The target was the co-chaperone HscB homolog of Neisseria meningitidis serogroup C / serotype 2a, from a family that assists iron-sulfur protein assembly. The site comprised two helical stretches and a neighbouring loop.

Target sequence: MSQYFTLFRIEPAFDIDTENLEQTYRALAARFHPDKFASASAFEQKQAVMMSSTINDAYRTLKNPIDRAAYLLKTSGIDADAPEHTAFAPEFLMQQMEWRETLMEARAGNDLESLKNLDNEIRDEQEKLFCGLKQSFARQDYDTAAQQVRQGRFLDKLRNEISSAL

Starting design, a 72-residue minibinder: SEAEELERRLLKGLQDFPRRYRAGIPFKEFEKEFIRFMLLYLRRAGYNRAYNIIKEELPEDLFREIMRGELQ

Predicted complex (target, then binder):
Amino acid sequence: MSQYFTLFRIEPAFDIDTENLEQTYRALAARFHPDKFASASAFEQKQAVMMSSTINDAYRTLKNPIDRAAYLLKTSGIDADAPEHTAFAPEFLMQQMEWRETLMEARAGNDLESLKNLDNEIRDEQEKLFCGLKQSFARQDYDTAAQQVRQGRFLDKLRNEISSAL
Amino acid sequence: SEAEELERRLLKGLQDFPRRYRAGIPFKEFEKEFIRFMLLYLRRAGYNRAYNIIKEELPEDLFREIMRGELQ
């Protein structure tokens, strides 16, 4: 079914136990750490490096809710990041412009309080979006889920930029 | 009309980017990605007035960089 979920011994789903995910990641990373294979054959060392890389890629994907959702859709045959003709609600586009203007002004003025307030506002919108994603996956409404992933990508990028400016 | 009002609001919000660039504030990559997305949306939605105004307000080299692969 899904290679990354199988590796972590969890059922493919959007709503997962992220604390369990992290604990499983730590166990897998320790088990396949290249240092454990220092005296092994060259073939075994190569296999350990490849497994460690796969574990890290899977964890990175499943840890982030938007990357996790995109991965689930892809295994269902839907590329949420495909085509450029995605429609968004005008209200979402206006909100994106307002947030970006606020970010630019706060950065130019080195206004750390405004940056923190903006980050909190976007985090609240992310939480609403995650609840929407749970509902979309539960209903198997993958078209809505794909739109929500695209929205989530904009929110993730904004928060990354705010974090870099703090 | 409702469509004309939406186009006007989108244009007003987008014009801050060329204005700030002309004031010496360079774009970060994520801002270029957002401007690219908005220009593609305007073109797809048929908001040609807003599209052309933003295109003309951006330096030609920057506009070509932002719209790389989409100018056909």

Every structure and binding outcome described here was computed, and none was measured. Each mutant was made from the best design up to that point, the current lead, and compared with it. Below, residues numbered up to 72 belong to the binder and all higher numbers to the target.

The first mutant, K28N/F34L/E70Y, changed two loop residues and one in helix 2. The starting design could not be placed reliably on the target, so the old residues had no contacts to assign. The mutant was a far better predicted binder and became the current lead. Asn28 hydrogen-bonded to target Glu161, Leu34 nestled among Leu93, Gln96, Met97 and Phe154, and Tyr70 lay against Thr86 while hydrogen-bonding to the Pro83 backbone. Leucine may have fitted that largely nonpolar patch better than phenylalanine, but no single edit could be credited.

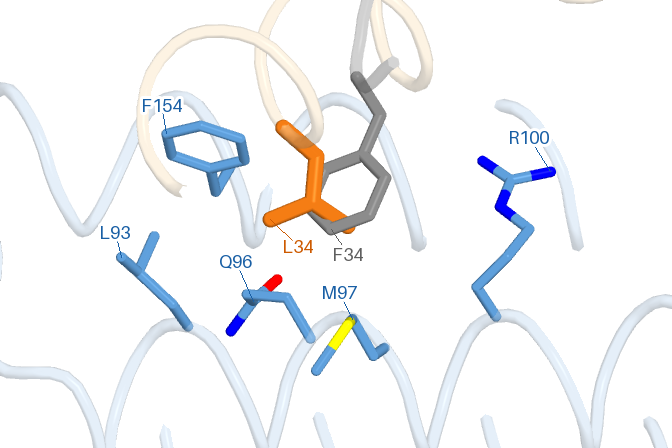
F34L, with the old side chain in gray, the new one in orange, and target Leu93, Gln96, Met97, Arg100 and Phe154 in blue. Throughout, dashed lines are the polar contacts of just the one model drawn; some don't hold up in repeat predictions, and the text doesn't count them.

N28D/F37R altered the asparagine bonded to Glu161 and a helix 2 phenylalanine that touched target Thr86, Phe88, Leu93 and Phe154. The pair was predicted to be damaging. Asp28 formed a salt bridge with Arg100 but sat near the likewise negative Glu161. Arg37 hydrogen-bonded to the His85 backbone and lay against Phe88, Leu93 and Phe154. Repulsion at one position and a charge in oily surroundings at the other were both plausible costs.

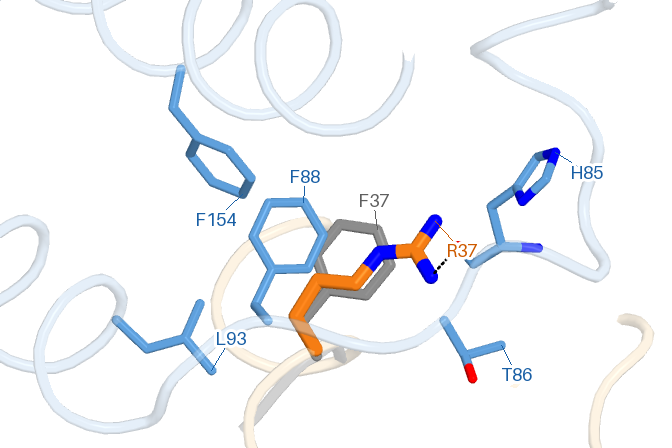
F37R beside target His85, Thr86, Phe88, Leu93 and Phe154.

Y70S shortened the loop residue that reached target Pro83 and Thr86. Predicted binding was about the same. Ser70 made no lasting target contact, which suggested that the tyrosine's interactions added little.

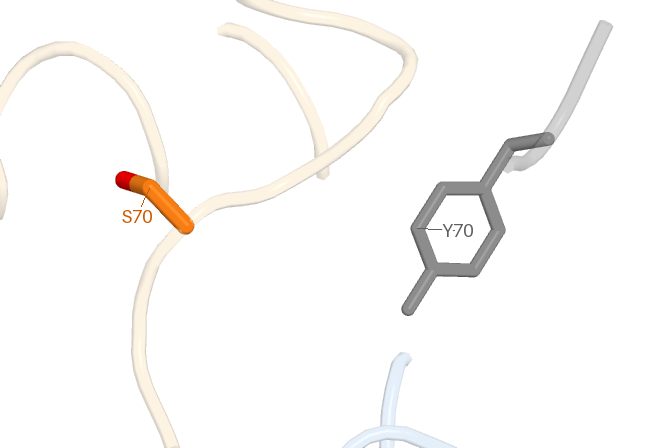
Y70S, with the old binder overlaid on the new pose and no target residue near enough to draw.

F17N replaced a helix 1 phenylalanine that only grazed target Met97. This mutant was expected to be a weaker binder. Asn17 grazed the same residue, so direct contacts did not explain the loss. Asparagine is a poor helix former, and the ring may also have supported the binder's own fold.

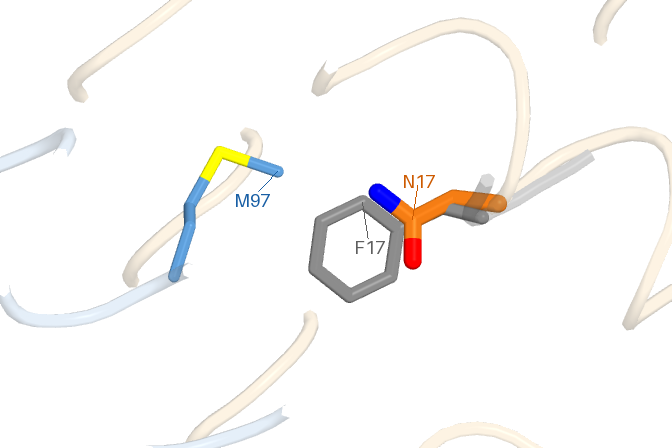
F17N next to target Met97.

Y41F removed the hydroxyl from a helix 2 tyrosine resting on target Pro90. The edit was predicted to be tolerated, with no gain, and was not kept. Phe41 still met the proline, so the ring appeared sufficient for that contact.

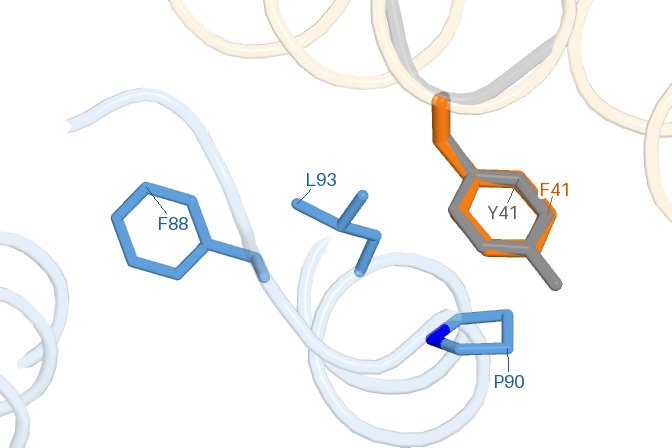
Y41F with target Phe88, Pro90 and Leu93.

L6F enlarged a helix 1 residue in contact with target Pro90 and Met94. The result was a poorer predicted binder. Phe6 kept both partners, but binder Phe30 lost touch with Phe154, and binder Glu31 lost its salt bridge to Arg100. The extra bulk may have shifted how the helices sat on the target.

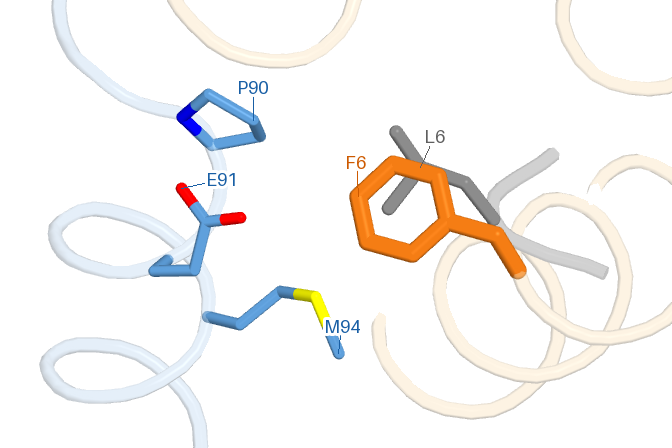
L6F near target Pro90, Glu91 and Met94.

Y70E put an acid in place of the tyrosine at target Pro83 and Thr86. The mutant was expected to bind about as well as the current lead. Like serine, Glu70 found no steady partner, again implying that this contact was dispensable.

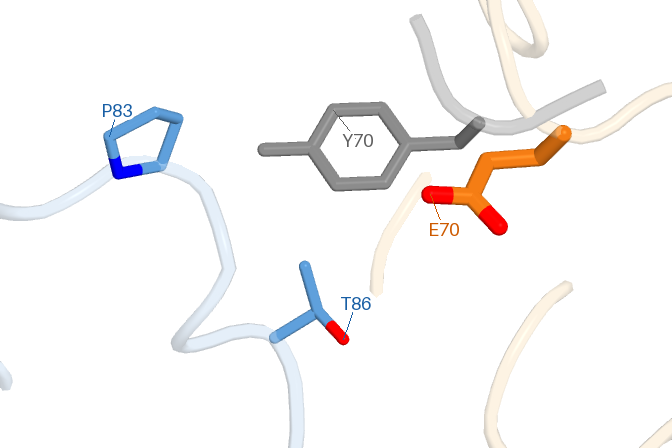
Y70E with target Pro83 and Thr86.

E31W exchanged the helix 2 glutamate that was salt-bridged to target Arg100. It left predicted binding essentially unchanged. Trp31 spread over Arg100, Glu101 and Met104, while binder Phe30 and Leu34 both left Phe154. The new surface may simply have offset the lost interactions.

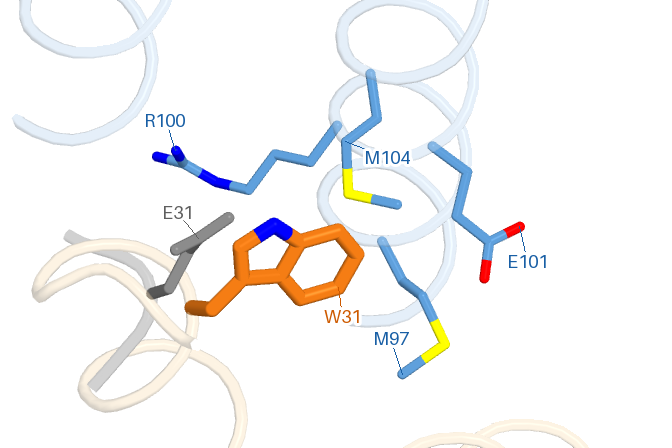
E31W among target Met97, Arg100, Glu101 and Met104.

Y70F took the hydroxyl off the tyrosine that hydrogen-bonded to the target's Pro83 backbone. This was predicted to be neutral. Phe70 stayed against Thr86 without the hydrogen bond, which therefore seemed to contribute little.

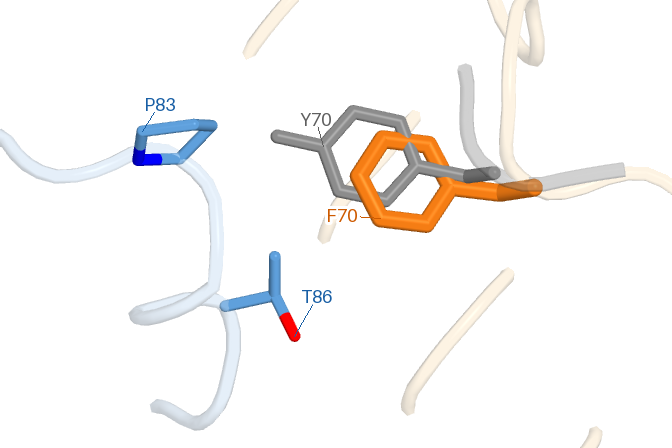
Y70F beside target Pro83 and Thr86.

L14F/Y70V changed a helix 1 leucine that brushed target Met97, along with the tyrosine at Pro83 and Thr86. A weaker binder was predicted. Phe14 still only brushed Met97, Val70 had no stable contact, and binder Leu34 and Met38 lost Met97 and Leu93, respectively. Since other replacements at position 70 were tolerated, crowding by Phe14 was the likelier cause, although it was not tested alone.

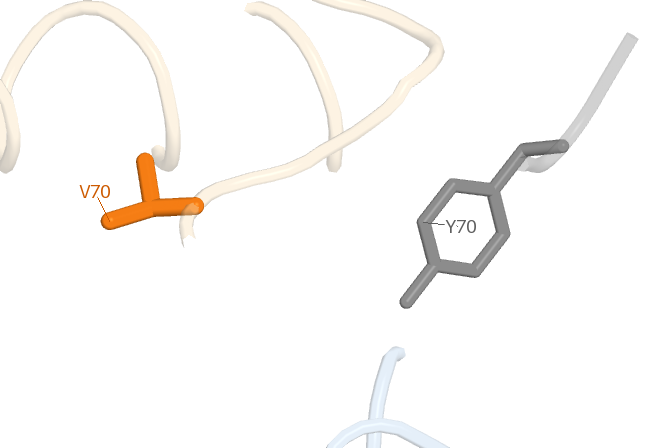
Y70V, with the old binder superimposed on the new pose and no target residue within drawing range.

R20W/Y41W introduced tryptophans at a helix 1 arginine on the fringe of target Arg100 and Met104 and at the tyrosine on Pro90. Together they were predicted to be damaging. Trp20 lay across Arg100, Glu101 and Met104, and Trp41 retained Pro90, but binder Phe30 lost Lys157 and Phe37 lost Leu93. The large rings may have added contact at the expense of the fit of helix 2.

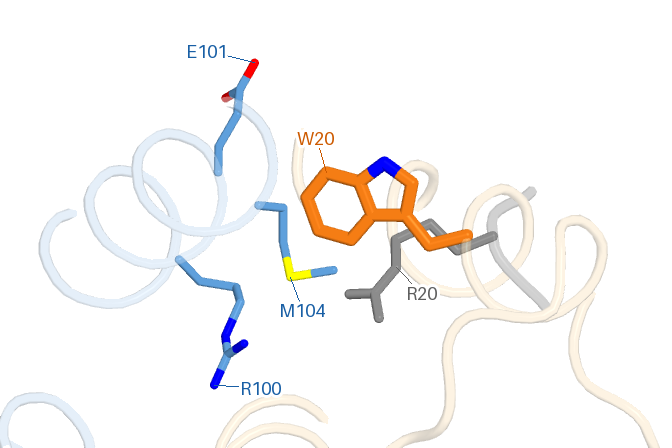
R20W with target Arg100, Glu101 and Met104.

R9M/Y70L replaced a helix 1 arginine lying on target Met94 and the tyrosine at Pro83 and Thr86. The mutant was neither a better nor a poorer predicted binder. Met9 kept the Met94 contact, while Leu70 had no consistent partner. Position 9 probably used the arginine's hydrocarbon stem, which methionine could mimic.

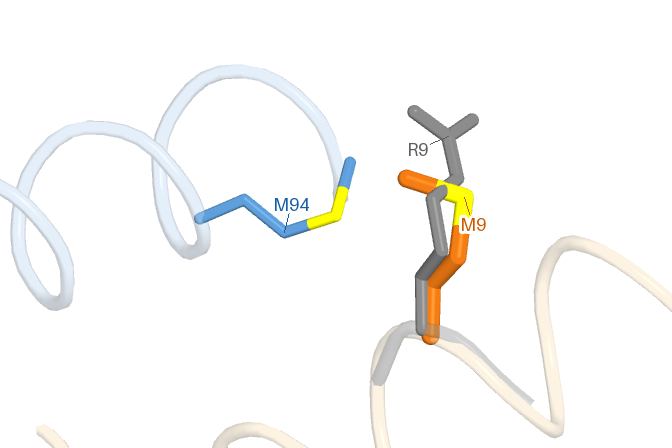
R9M against target Met94.

L10V shortened another helix 1 residue that leaned on target Met94. The edit gave a poorer predicted binder. Val10 scarcely reached Met94 and Met97, and binder Leu6 and Met38 lost Pro90 and Met97, respectively. Leucine's length, and perhaps its greater preference for helices, seemed to matter here.

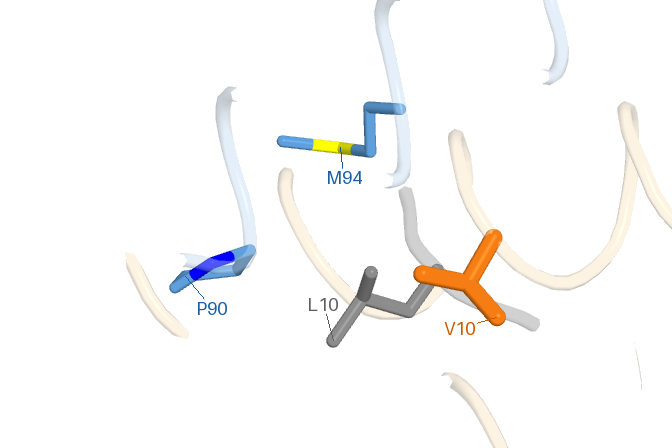
L10V near target Pro90 and Met94.

F30N/F37A removed two rings from helix 2: Phe30 had touched target Arg100, Phe154 and Lys157, and Phe37 had touched Thr86, Phe88, Leu93 and Phe154. The combination was predicted to be advantageous and became the current lead. Asn30 lay against Lys157 and hydrogen-bonded to Glu161, Ala37 met Phe88, and binder Tyr41 now reached Leu93. An amide may have suited the charged edge of the site, and alanine may have let the helix settle closer, but the two effects were not separated.

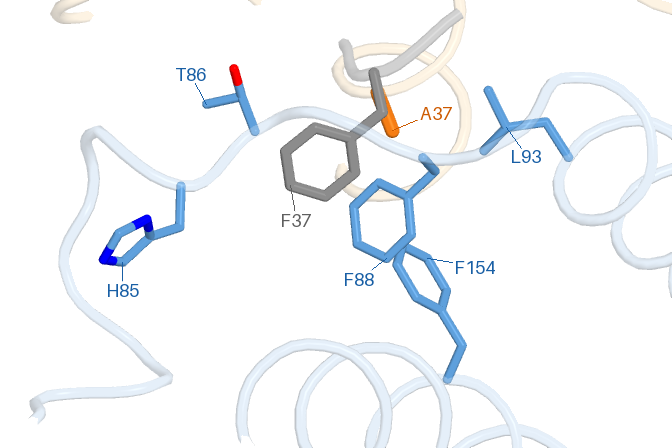
F37A with target His85, Thr86, Phe88, Leu93 and Phe154.

D16R reversed the charge of a helix 1 aspartate close to target Glu101. The mutant was expected to be a stronger binder and was carried forward. Arg16 made only glancing contact with Glu101, so the benefit probably came from relieving repulsion between two acids, with no salt bridge needed.

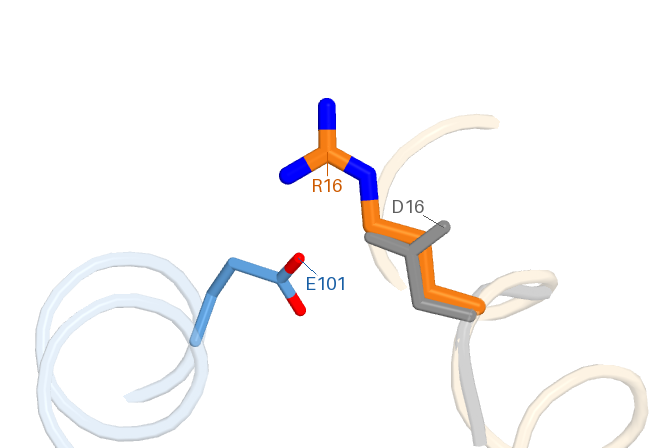
D16R next to target Glu101.

L6E placed a charge where leucine met target Pro90 and Met94. It was predicted to be tolerated, and the current lead stood. Glu6 kept Pro90 but not Met94. Given the result with phenylalanine, this position near the helix end seemed more sensitive to bulk than to polarity.

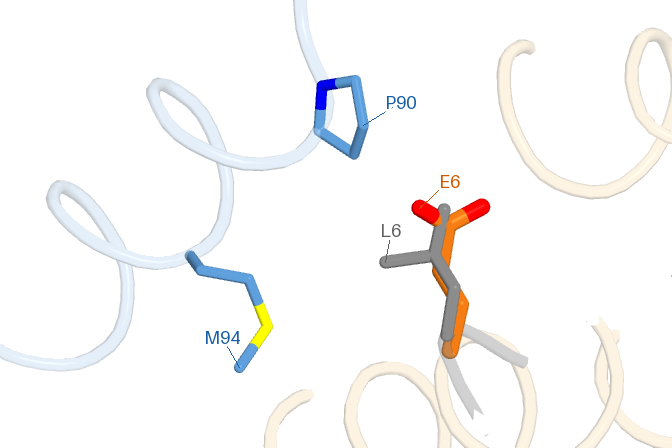
L6E beside target Pro90 and Met94.

M38V changed a helix 2 methionine that contacted target Leu93 and Met97. This slightly better predicted binder became the current lead. Val38 held both contacts, and binder Leu14 now rested on Met97. The compact side chain may have allowed a marginally closer fit.

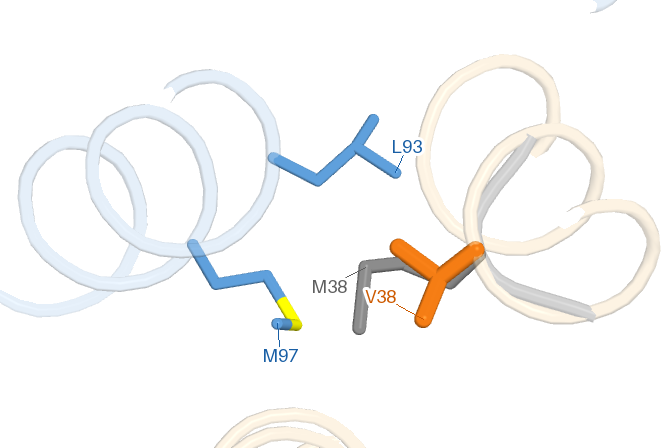
M38V with target Leu93 and Met97.

F17Q/N28R/L34Y altered the phenylalanine by now resting on target Met97, the asparagine bonded to Glu161, and the leucine against Gln96, Met97 and Phe154. The mutant was expected to be a far weaker binder. Gln17 left Met97 and merely skimmed Met104. Arg28 formed a salt bridge with Glu161 but approached the positive Arg107. Tyr34 hydrogen-bonded to the backbone of Leu93 and Met97 and lost Phe154. Disrupted nonpolar packing and charge repulsion may have outweighed the new bonds, though each edit's share was unknown.

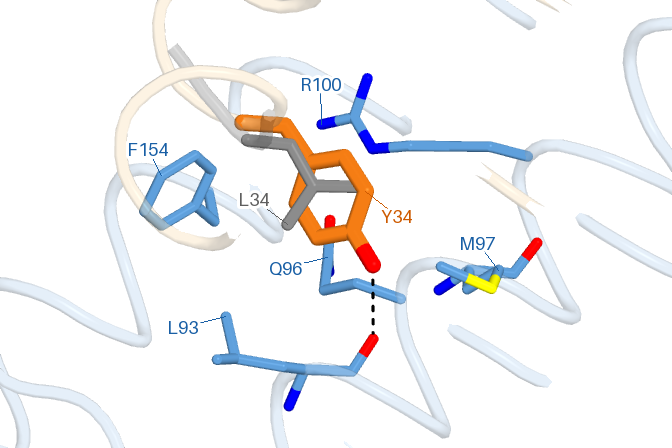
L34Y among target Leu93, Gln96, Met97, Arg100 and Phe154.

The best design overall carried D16R/K28N/F30N/F34L/F37A/M38V/E70Y. It was a far better predicted binder than the start and had a confidently modelled interface.

Final sequence: SEAEELERRLLKGLQRFPRRYRAGIPFNENEKELIRAVLLYLRRAGYNRAYNIIKEELPEDLFREIMRGYLQ

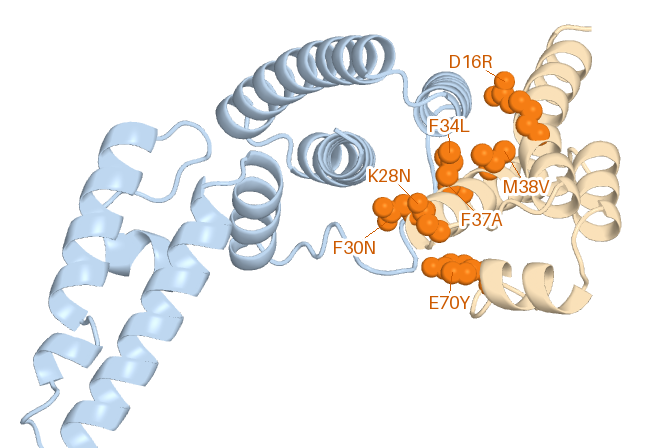
The final complex, with the target in pale blue, the binder in pale orange and the side chains that differ from the start as orange spheres.

The predictions favored a binder that covered the target's nonpolar strip of Phe88, Pro90, Leu93, Met94, Met97 and Phe154 without crowding it. Helix 2 did this with the small to medium side chains of Leu34, Ala37 and Val38, plus tyrosine or phenylalanine at 41. Helix 1 contributed Leu10 at Pro90 and Met94, and Leu14 and Phe17 at Met97. Around the charged rim, the preferred design had neutral amides at 28 and 30 bonded to Glu161, and arginine instead of an acid at 16. Binder Glu33 paired with Lys157, and Leu40 and Arg44 met Thr86, though these three were never varied. Positions 9, 31 and especially 70 accepted substitution.

The models argued against a ring at 6, a shorter side chain at 10 and a polar one at 17. From combined edits only, they also disfavored charges at 28 or 37, aromatic residues at 14 or 34, and paired tryptophans at 20 and 41.